# Side-chain swaps in a nanobody against an RBP11-like domain

The target is a DNA-directed RNA polymerase RBP11-like dimerisation domain-containing protein from Opisthokonta.

Target sequence: MTMNNDELREEFPRLKRVNEYQVSIGNEDHTLMNILRYSINKKCEDVEYCGYTIPHPSEQISLFNVQFRESYKQNSENVYAALIEGLEGVEMIGKRLLEEIENFNK

Starting nanobody, numbered sequentially: QVQLQESGGGLVQAGGSLRLSCAASGTDSIIIFMGWYRQAPGKERELVAGIRRFGTTDYADSVKSRFTISRDNAKNTVYLQMNSLKPEDTAVYYCAATLLYDLDYAYWGQGTQVTVSS

In silico complex, binder last:
Amino acid sequence: MTMNNDELREEFPRLKRVNEYQVSIGNEDHTLMNILRYSINKKCEDVEYCGYTIPHPSEQISLFNVQFRESYKQNSENVYAALIEGLEGVEMIGKRLLEEIENFNK
Amino acid sequence: QVQLQESGGGLVQAGGSLRLSCAASGTDSIIIFMGWYRQAPGKERELVAGIRRFGTTDYADSVKSRFTISRDNAKNTVYLQMNSLKPEDTAVYYCAATLLYDLDYAYWGQGTQVTVSS
């Protein structure tokens, strides 16, 4: 028995605003949250605190927090911008390693 | 509508310095990236330096240690300090910006000429 294509679609967004410091991210756990936290803390000098929790591991929802220094407005849009910057940092880690592998015998 | 105003280009002798500025206006949206690209005649436009809203920077290998990008997020302005300039740095330098809600679209300035004579 095959399911209807509409039944296979994602029914809700994975990223939800919780408050001015925090978002929830569905279907993610320590794997992505740790490297994202690492990337933000290493790269984003203007982020004062970045951390996450998984309050109910069985529900596969991670809560991710970003707190900015006083010179930045603490709001969800800045949290989103920090998430984007952190994710691009993760991408750059991968790209750099690929370049090193490709240039290994050159 | 986002507009990027570049300034600071010109003619300089090799070994000299220039400082480029780019101010963004015409939007209330968060700018997540601003940077400088350059294009020499007959060549493709290439990234020179970029800076993200919270401080992450990226530089072309050819300009590392010589160029420094910085920003003033309150003014939506980025600066490129270009030191130890070489003739191969001669190009039109374009400011570019990306907005939070349109990650696949880049806004461009009109370009400013940098000419480095030997």
């Amino acid at each position: 028995m095959t399911m209807n294509n509409d039944e296979l679609r994602e029914e809700f967004p994975r990223l939800k605003r919780v408050n001015e410091y925090q978002v929830s991210i569905g279907n993610e756990d320590h794997t992505l949250m740790n490297i994202l936290r690492y990337s933000i803390n290493k790269k984003c000098e203007d982020v004062e605190y970045c951390g996450y929790t998984i309050p109910h591991p069985s529900e596969q929802i991670s809560l991710f927090n970003v707190q900015f220094r006083e010179s930045y407005k603490q709001n969800s849009e800045n949290v989103y911008a920090a998430l984007i910057e952190g994710l691009e940092g993760v991408e750059m880690i991968g790209k750099r390693l690929l370049e090193e592998i490709e240039n290994f015998n050159k | 509508q986002v507009q990027l105003q570049e300034s600071g280009g010109g003619l300089v002798q090799a070994g000299g310095s220039l400082r480029l500025s780019c101010a963004a206006s015409g939007t209330d949206s968060i700018i997540i990236f601003m940077g400088w690209y350059r294009q020499a005649p007959g060549k493709e436009r290439e990234l020179v330096a970029g800076i993200r809203r919270f401080g992450t920077t990226d530089y072309a290998d050819s300009v590392k240690s010589r160029f420094t990008i910085s920003r003033d997020n309150a003014k939506n302005t980025v600066y490129l300090q270009m030191n130890s300039l070489k003739p191969e740095d001669t190009a039109v330098y374009y400011c570019a910006a990306t907005l939070l809600y349109d990650l696949d679209y880049a806004y461009w300035g009109q370009g400013t000429q940098v000419t480095v004579s030997s």

All structures and effects of sequence changes here are computed predictions, not measurements.

## Candidate 1

In the binder, Arg53 (CDR2) hydrogen-bonds to the target's Tyr72 and Asn78, Leu100 (CDR3) rests on its Glu77, Tyr80 and Ala81, and Asp104 makes no steady contact. Do R53Y, L100I and D104N loosen the binder's hold?

Prediction: No, the modelled hold becomes firmer, and this design becomes the template for further swaps. Tyr53 bonds to the target's Asn78 and, through backbone, Glu85, and covers Ala81. Ile100 additionally reaches the target's Ile84, while Asn104 stays clear. Fuller coverage of this helix may help, though no swap can be credited alone.

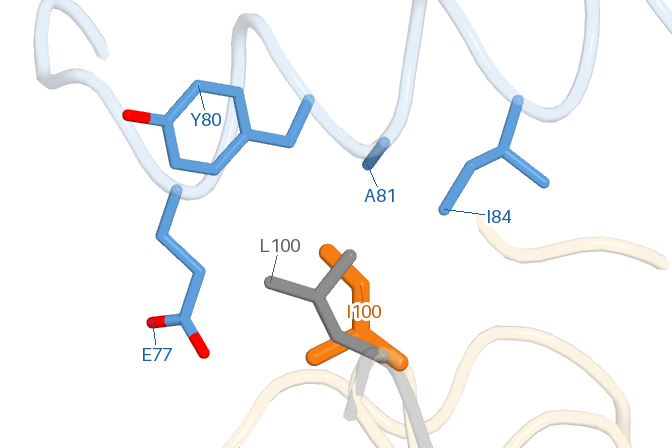
L100I beside the target's Glu77, Tyr80, Ala81 and Ile84, with the old side chain gray, the new one orange and target residues blue. The close-ups each come from a single predicted structure, whose polar contacts are dashed; some don't hold up in repeat predictions, and the text doesn't count them.

## Candidate 2

Arg52 in CDR2 lies against the target's Glu85 and forms a salt bridge with its Glu88. Does R52T hurt binding?

Prediction: Yes, it badly hurts predicted binding. No reliable complex emerges. Short, neutral threonine cannot form the salt bridge, suggesting that this acidic patch needs a long, positive partner.

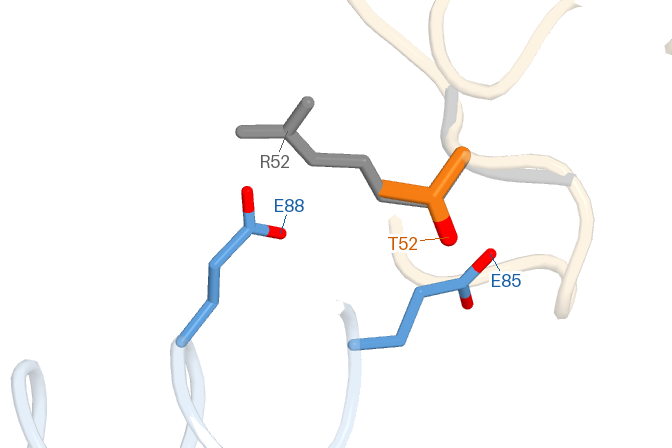
R52T near the target's Glu85 and Glu88.

## Candidate 3

Ile32 in CDR1 touches the target's Ala81, Ile84 and Glu85, Ile100 spans its Glu77, Tyr80, Ala81 and Ile84, and Tyr101 meets its Glu77 and Tyr80. Do I32K, I100V and Y101F favour binding or disfavour it?

Prediction: They strongly disfavour modelled binding, leaving the pose uncertain. A charge beside nonpolar surface, a shorter side chain or a missing hydroxyl could each contribute.

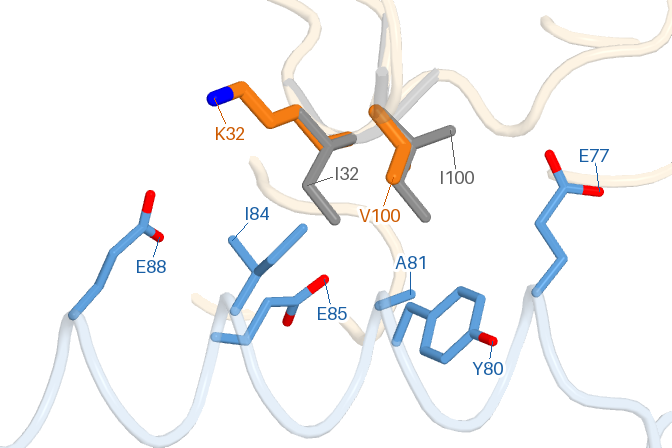
I100V and I32K with the target's Tyr80, Ala81, Ile84 and Glu85.

## Candidate 4

Ile30 in CDR1 contacts the target's Glu77, Asn78 and Ala81, and Arg52 pairs with its Glu88. Phe54 in CDR2 nestles among the target's Cys44, Asp46, Phe68, Ala81, Ala82 and Glu85. How do I30V, R52N and F54Y alter recognition?

Prediction: Computed recognition worsens sharply, with no dependable pose. Removing the charge at position 52 may be enough, as candidate 2 suggests.

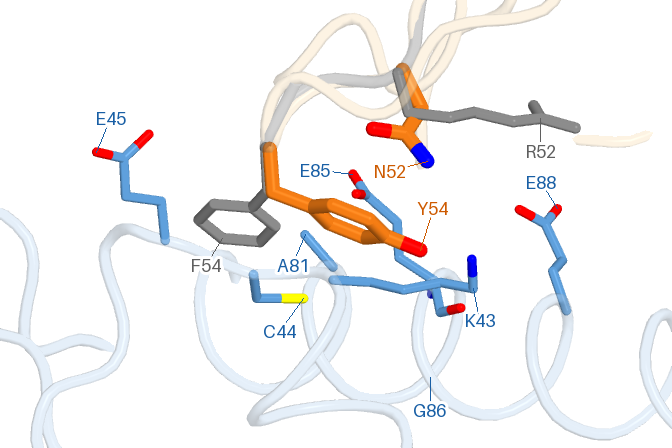
F54Y and R52N near the target's Cys44, Ala81, Glu85 and Glu88.

## Candidate 5

Ile30 and Tyr53 both meet the target's Asn78 and Ala81, Phe54 fills the pocket by its Phe68, and Gly55 grazes its Glu85. Are I30L, Y53T, F54Y and G55H beneficial for engagement?

Prediction: No, they are expected to be highly detrimental. Leu30 retains only the target's Glu77, and Thr53 loses the Asn78 bond. Tyr54 adds backbone-directed bonds and His55 touches the target's Glu45, but these apparently cannot offset the poorer helix coverage.

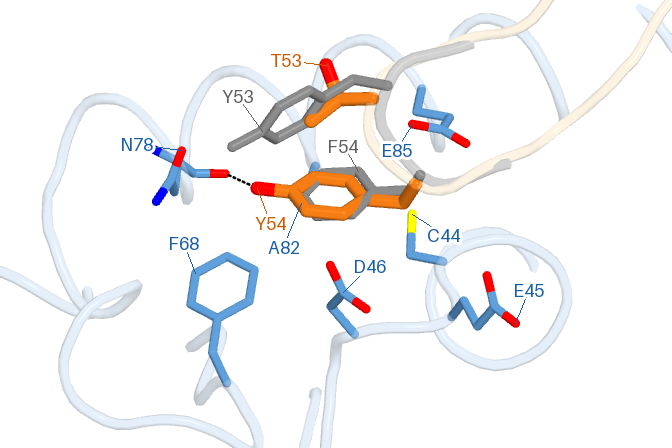
F54Y and Y53T among the target's Cys44, Phe68, Asn78 and Glu85.

## Candidate 6

Phe33 in CDR1 has no lasting contact, Arg52 pairs with the target's Glu88, and Tyr53 bonds to its Asn78. Are F33Y, R52G and Y53L bad news for binding?

Prediction: Yes, very bad news for predicted binding. The binder finds no convincing placement. Glycine cannot make the salt bridge, nor leucine a side-chain hydrogen bond, and either loss may matter.

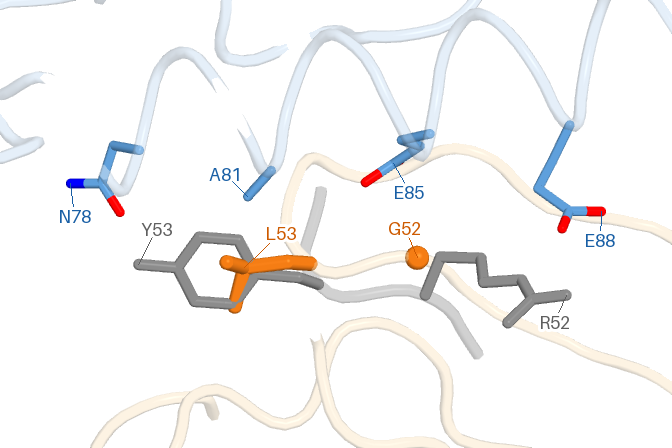
Y53L and R52G with the target's Asn78, Ala81, Glu85 and Glu88.

## Candidate 7

Ser29 in CDR1 only brushes the target's Glu77. Does S29K reduce the binder's hold?

Prediction: No, the computed hold becomes firmer, and this is the new template. Lys29 also just brushes that glutamate, while the binder's Tyr101 gains a hydrogen bond to it. Positive charge near an acidic surface may help even without a salt bridge.

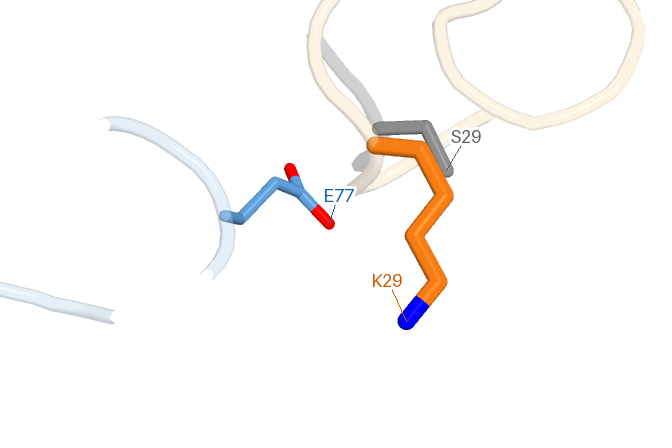
S29K beside the target's Glu77.

## Candidate 8

Tyr53 bonds to the target's Asn78 and Glu85 and covers its Ala81. Does Y53N hurt binding?

Prediction: Yes, it hurts modelled binding. Asn53 keeps the backbone bond to the target's Glu85 and gains a bond to Tyr72, but leaves Asn78 and Ala81. A small polar group seems a poor substitute for the ring.

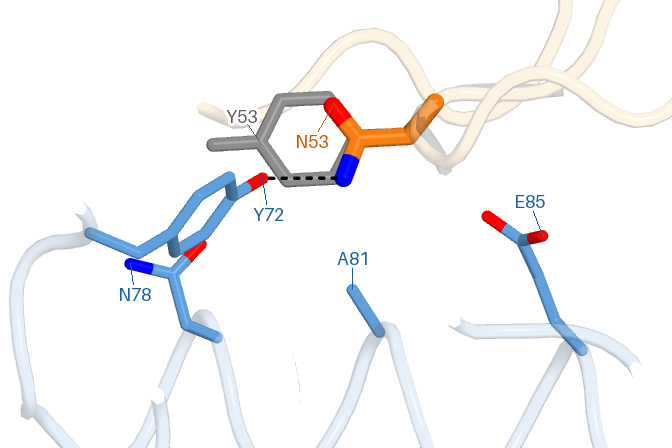
Y53N with the target's Tyr72, Asn78, Ala81 and Glu85.

## Candidate 9

Asp28 in CDR1 grazes the target's Glu77, Arg52 pairs with its Glu88, Phe54 occupies its pocket, and Leu103 in CDR3 touches its Ile84. Do D28Y, R52D, F54Y and L103D favour or disfavour binding?

Prediction: They heavily disfavour predicted binding, and no trustworthy pose remains. Asp52 would probably repel the target's glutamates, while Asp103 would put charge against nonpolar surface.

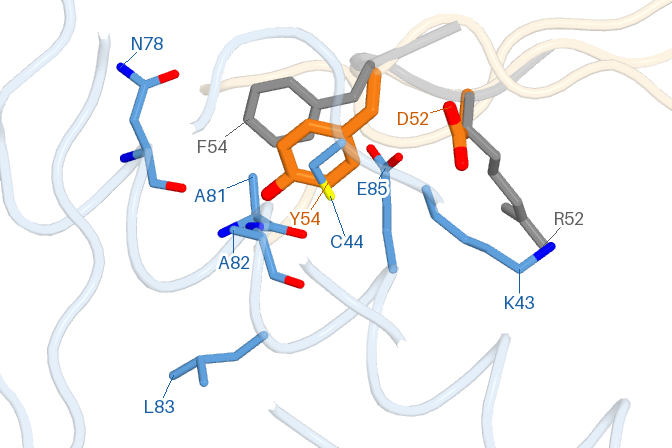
F54Y and R52D near the target's Cys44, Ala81, Ala82 and Glu85.

## Candidate 10

Lys29 skims the target's Glu77, while Ile32 and Ile100 share its Ala81 and Ile84. How do K29S, I32L and I100L alter recognition?

Prediction: Modelled recognition worsens greatly. Ser29 has no steady contact, Leu32 loses the target's Glu85, and Leu100 loses its Ile84. The binder's Ile30 also drops its backbone bond to the target's Glu77. Undoing S29K probably contributes, and side-chain shape may matter too.

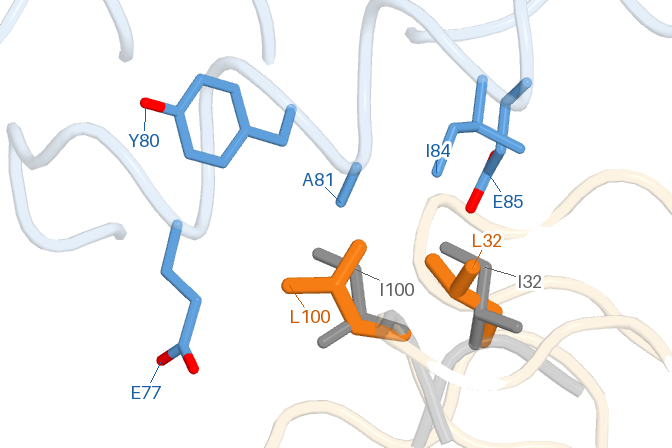
I100L and I32L against the target's Tyr80, Ala81, Ile84 and Glu85.

## Candidate 11

Ile30, Ile32 and Ile100 surround the target's Ala81, and Thr56 in CDR2 brushes its Lys43. Are I30Q, I32N, T56D and I100Y beneficial for engagement?

Prediction: No, they are computed to be severely detrimental, with the pose unresolved. Polar or bulky replacements plausibly disrupt the hydrophobic cluster over the helix.

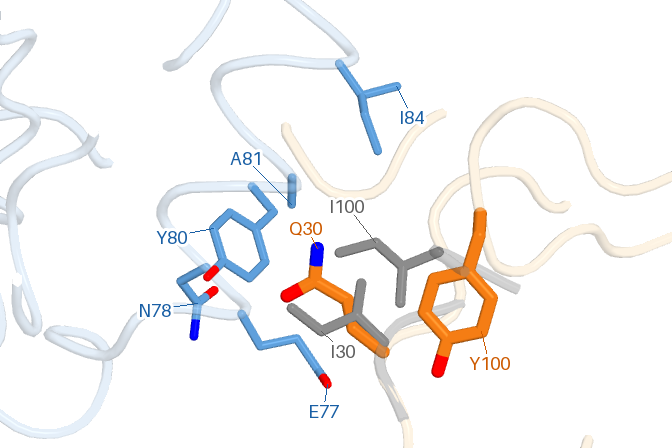
I100Y and I30Q near the target's Glu77, Asn78, Tyr80 and Ala81.

## Candidate 12

Asp28 lightly touches the target's Glu77, and Ile30, Phe54 and Ile100 all contact its Ala81. Are D28Y, I30Y, F54Y and I100T bad news for binding?

Prediction: Yes, very bad news for expected binding. No credible complex forms. Added bulk at positions 30 and 54 and polarity at 100 are possible causes that cannot be separated here.

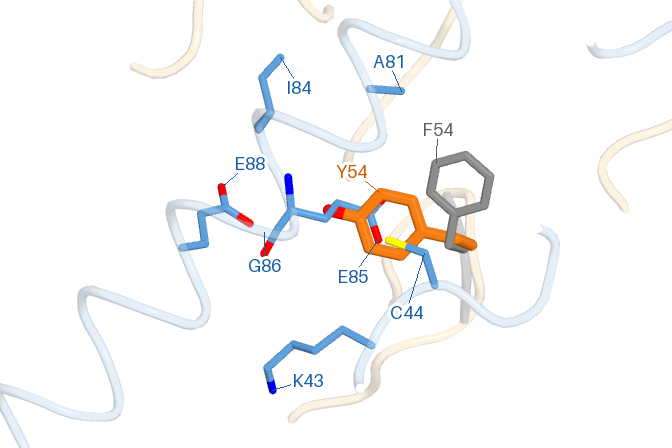
F54Y near the target's Lys43, Cys44, Ala81 and Glu85.

## Candidate 13

Lys29 sits by the target's Glu77, Ile32 and Ile100 cover its Ala81 and Ile84, and Thr98 in CDR3 makes no steady contact. Do K29D, I32V, T98Q and I100L weaken the hold?

Prediction: Yes, the predicted hold is much reduced. Asp29 and Gln98 make no stable contact, Val32 keeps only the target's Ala81, and Leu100 only its Glu77 and Tyr80. The binder's Ile30 and Tyr53 also leave that alanine. Thinner packing and charge repulsion are likely contributors.

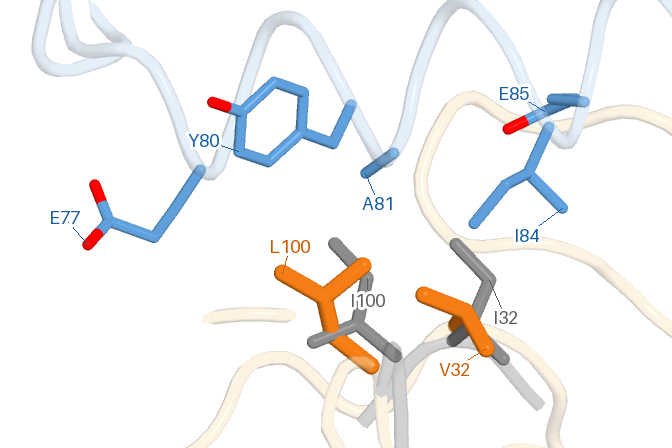
I100L and I32V with the target's Glu77, Tyr80, Ala81 and Ile84.

## Candidate 14

Lys29 grazes the target's Glu77, Arg52 pairs with its Glu88, Tyr53 bonds to its Asn78, and Ile100 lies along its helix. Do K29F, R52G, Y53L and I100L hurt binding?

Prediction: Yes, modelled binding suffers greatly, and the placement is unreliable. As in candidate 6, losing the salt bridge is a likely cause.

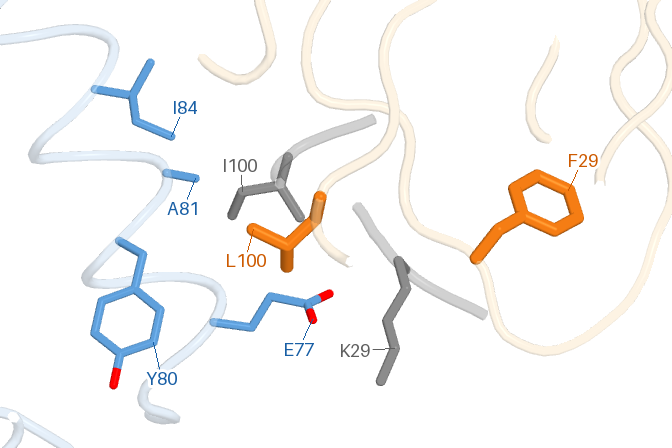
I100L and K29F near the target's Glu77, Tyr80, Ala81 and Ile84.

## Candidate 15

Asp102 in CDR3 has no steady contact with the target. Does D102E favour binding or disfavour it?

Prediction: Neither, it seems, as computed binding is about the same and the template stays. Glu102 keeps the charge and also makes no contact, which probably explains the indifference.

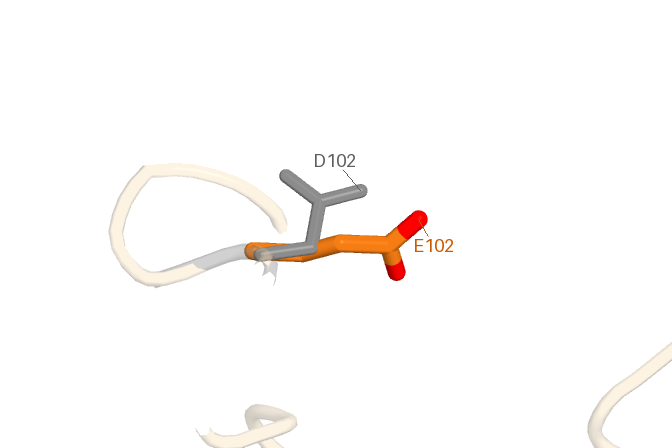
D102E, with no target residue close enough to draw.

## Candidate 16

Ile32 touches the target's Ala81, Ile84 and Glu85, and Arg52 pairs with its Glu88. Thr98 and Ala106 in CDR3 have no lasting contact. How do I32V, R52K, T98R and A106L alter recognition?

Prediction: Predicted recognition improves, making this the template. Lys52 preserves the salt bridge and still lies against the target's Glu85. Val32 merely grazes the target's Ile84, and Arg98 and Leu106 stay clear, so contacts do not explain the gain. Extra positive charge or altered loop shape might.

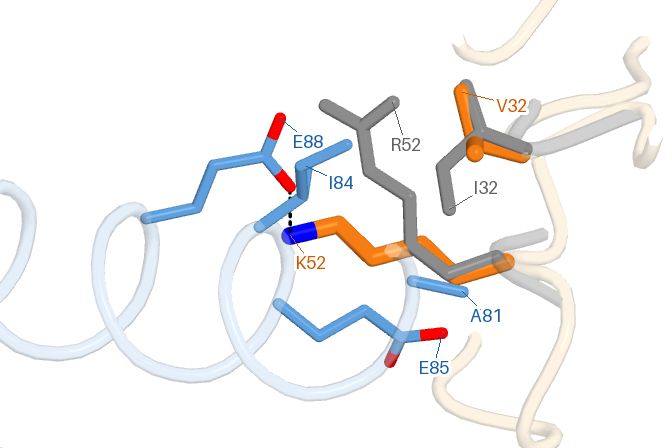
R52K and I32V with the target's Ala81, Ile84, Glu85 and Glu88.

## Candidate 17

Ile30 contacts the target's Glu77, Asn78 and Ala81, Lys52 pairs with its Glu88, Leu103 touches its Ile84, and Arg98 makes no steady contact. Are I30T, K52R, R98P and L103H beneficial for engagement?

Prediction: No, they are expected to be very detrimental, leaving no settled pose. Arg52 served in earlier templates, so suspicion falls on lost hydrophobic packing or on proline distorting CDR3.

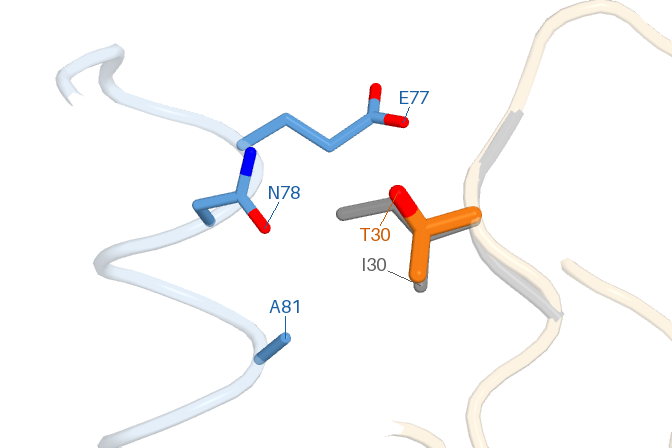
I30T near the target's Glu77, Asn78 and Ala81.

## Candidate 18

Phe54 sits among the target's Cys44, Asp46, Phe68, Ala81, Ala82 and Glu85. Is F54W bad news for binding?

Prediction: Yes, very bad news for modelled binding. Trp54 stays in the pocket and bonds to the backbone of the target's Glu45 and Asn78. However, the binder's Tyr53 loses its packing on Asn78 and its backbone bond to Glu85. The larger ring may shift the loop, so added contacts need not mean a better fit.

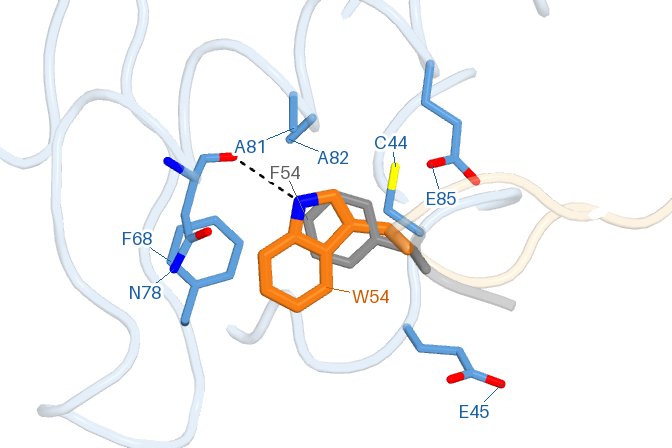
F54W among the target's Cys44, Glu45, Phe68, Asn78 and Ala82.

## Candidate 19

Tyr53 rests on the target's Asn78 and Ala81 and bonds to its Asn78 and Glu85. Does Y53S reduce the hold?

Prediction: Yes, the computed hold is greatly reduced. Ser53 only skims the target's Tyr72 and Glu85, and the binder's Ile100 loses contact with the target's Ile84. Serine offers a hydroxyl but apparently lacks the necessary reach and surface.

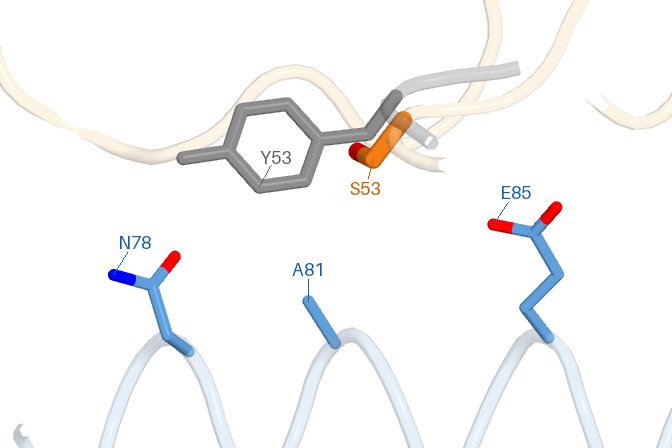
Y53S with the target's Asn78, Ala81 and Glu85.

## What this target wants

Candidate 16 is the best overall, carrying S29K, I32V, R52K, R53Y, T98R, L100I, D104N and A106L. Its modelled interface is confident, and its predicted binding is far better than the starting nanobody's.

Final sequence: QVQLQESGGGLVQAGGSLRLSCAASGTDKIIVFMGWYRQAPGKERELVAGIKYFGTTDYADSVKSRFTISRDNAKNTVYLQMNSLKPEDTAVYYCAARLIYDLNYLYWGQGTQVTVSS

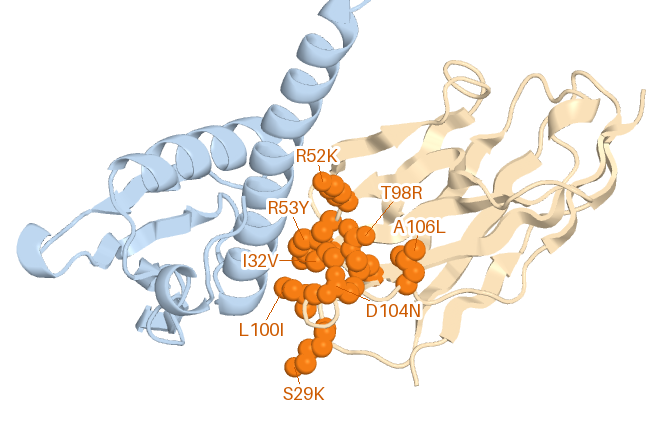
The final complex, with the target pale blue, the binder pale orange and side chains changed from the start as orange spheres.

The predictions favour a binder that covers the target's helix from Glu77 to Glu88. In CDR2, that means lysine or arginine at 52 for the target's Glu88, tyrosine at 53 over its Asn78 and Ala81, and phenylalanine at 54 in the pocket by its Cys44, Phe68 and Ala82.

The binder's Ile30, Ile100 and Leu103 supply hydrophobic packing, and Tyr101 bonds to the target's Glu77, although these positions were only changed in combination. Lysine is favoured over serine at 29. Position 32 can take valine in a suitable background, and 102 accepts either acid.

The predictions argue against neutral or acidic residues at 52, small side chains at 53, tryptophan at 54 and, less certainly, tyrosine at 54 or polar replacements in the hydrophobic cluster.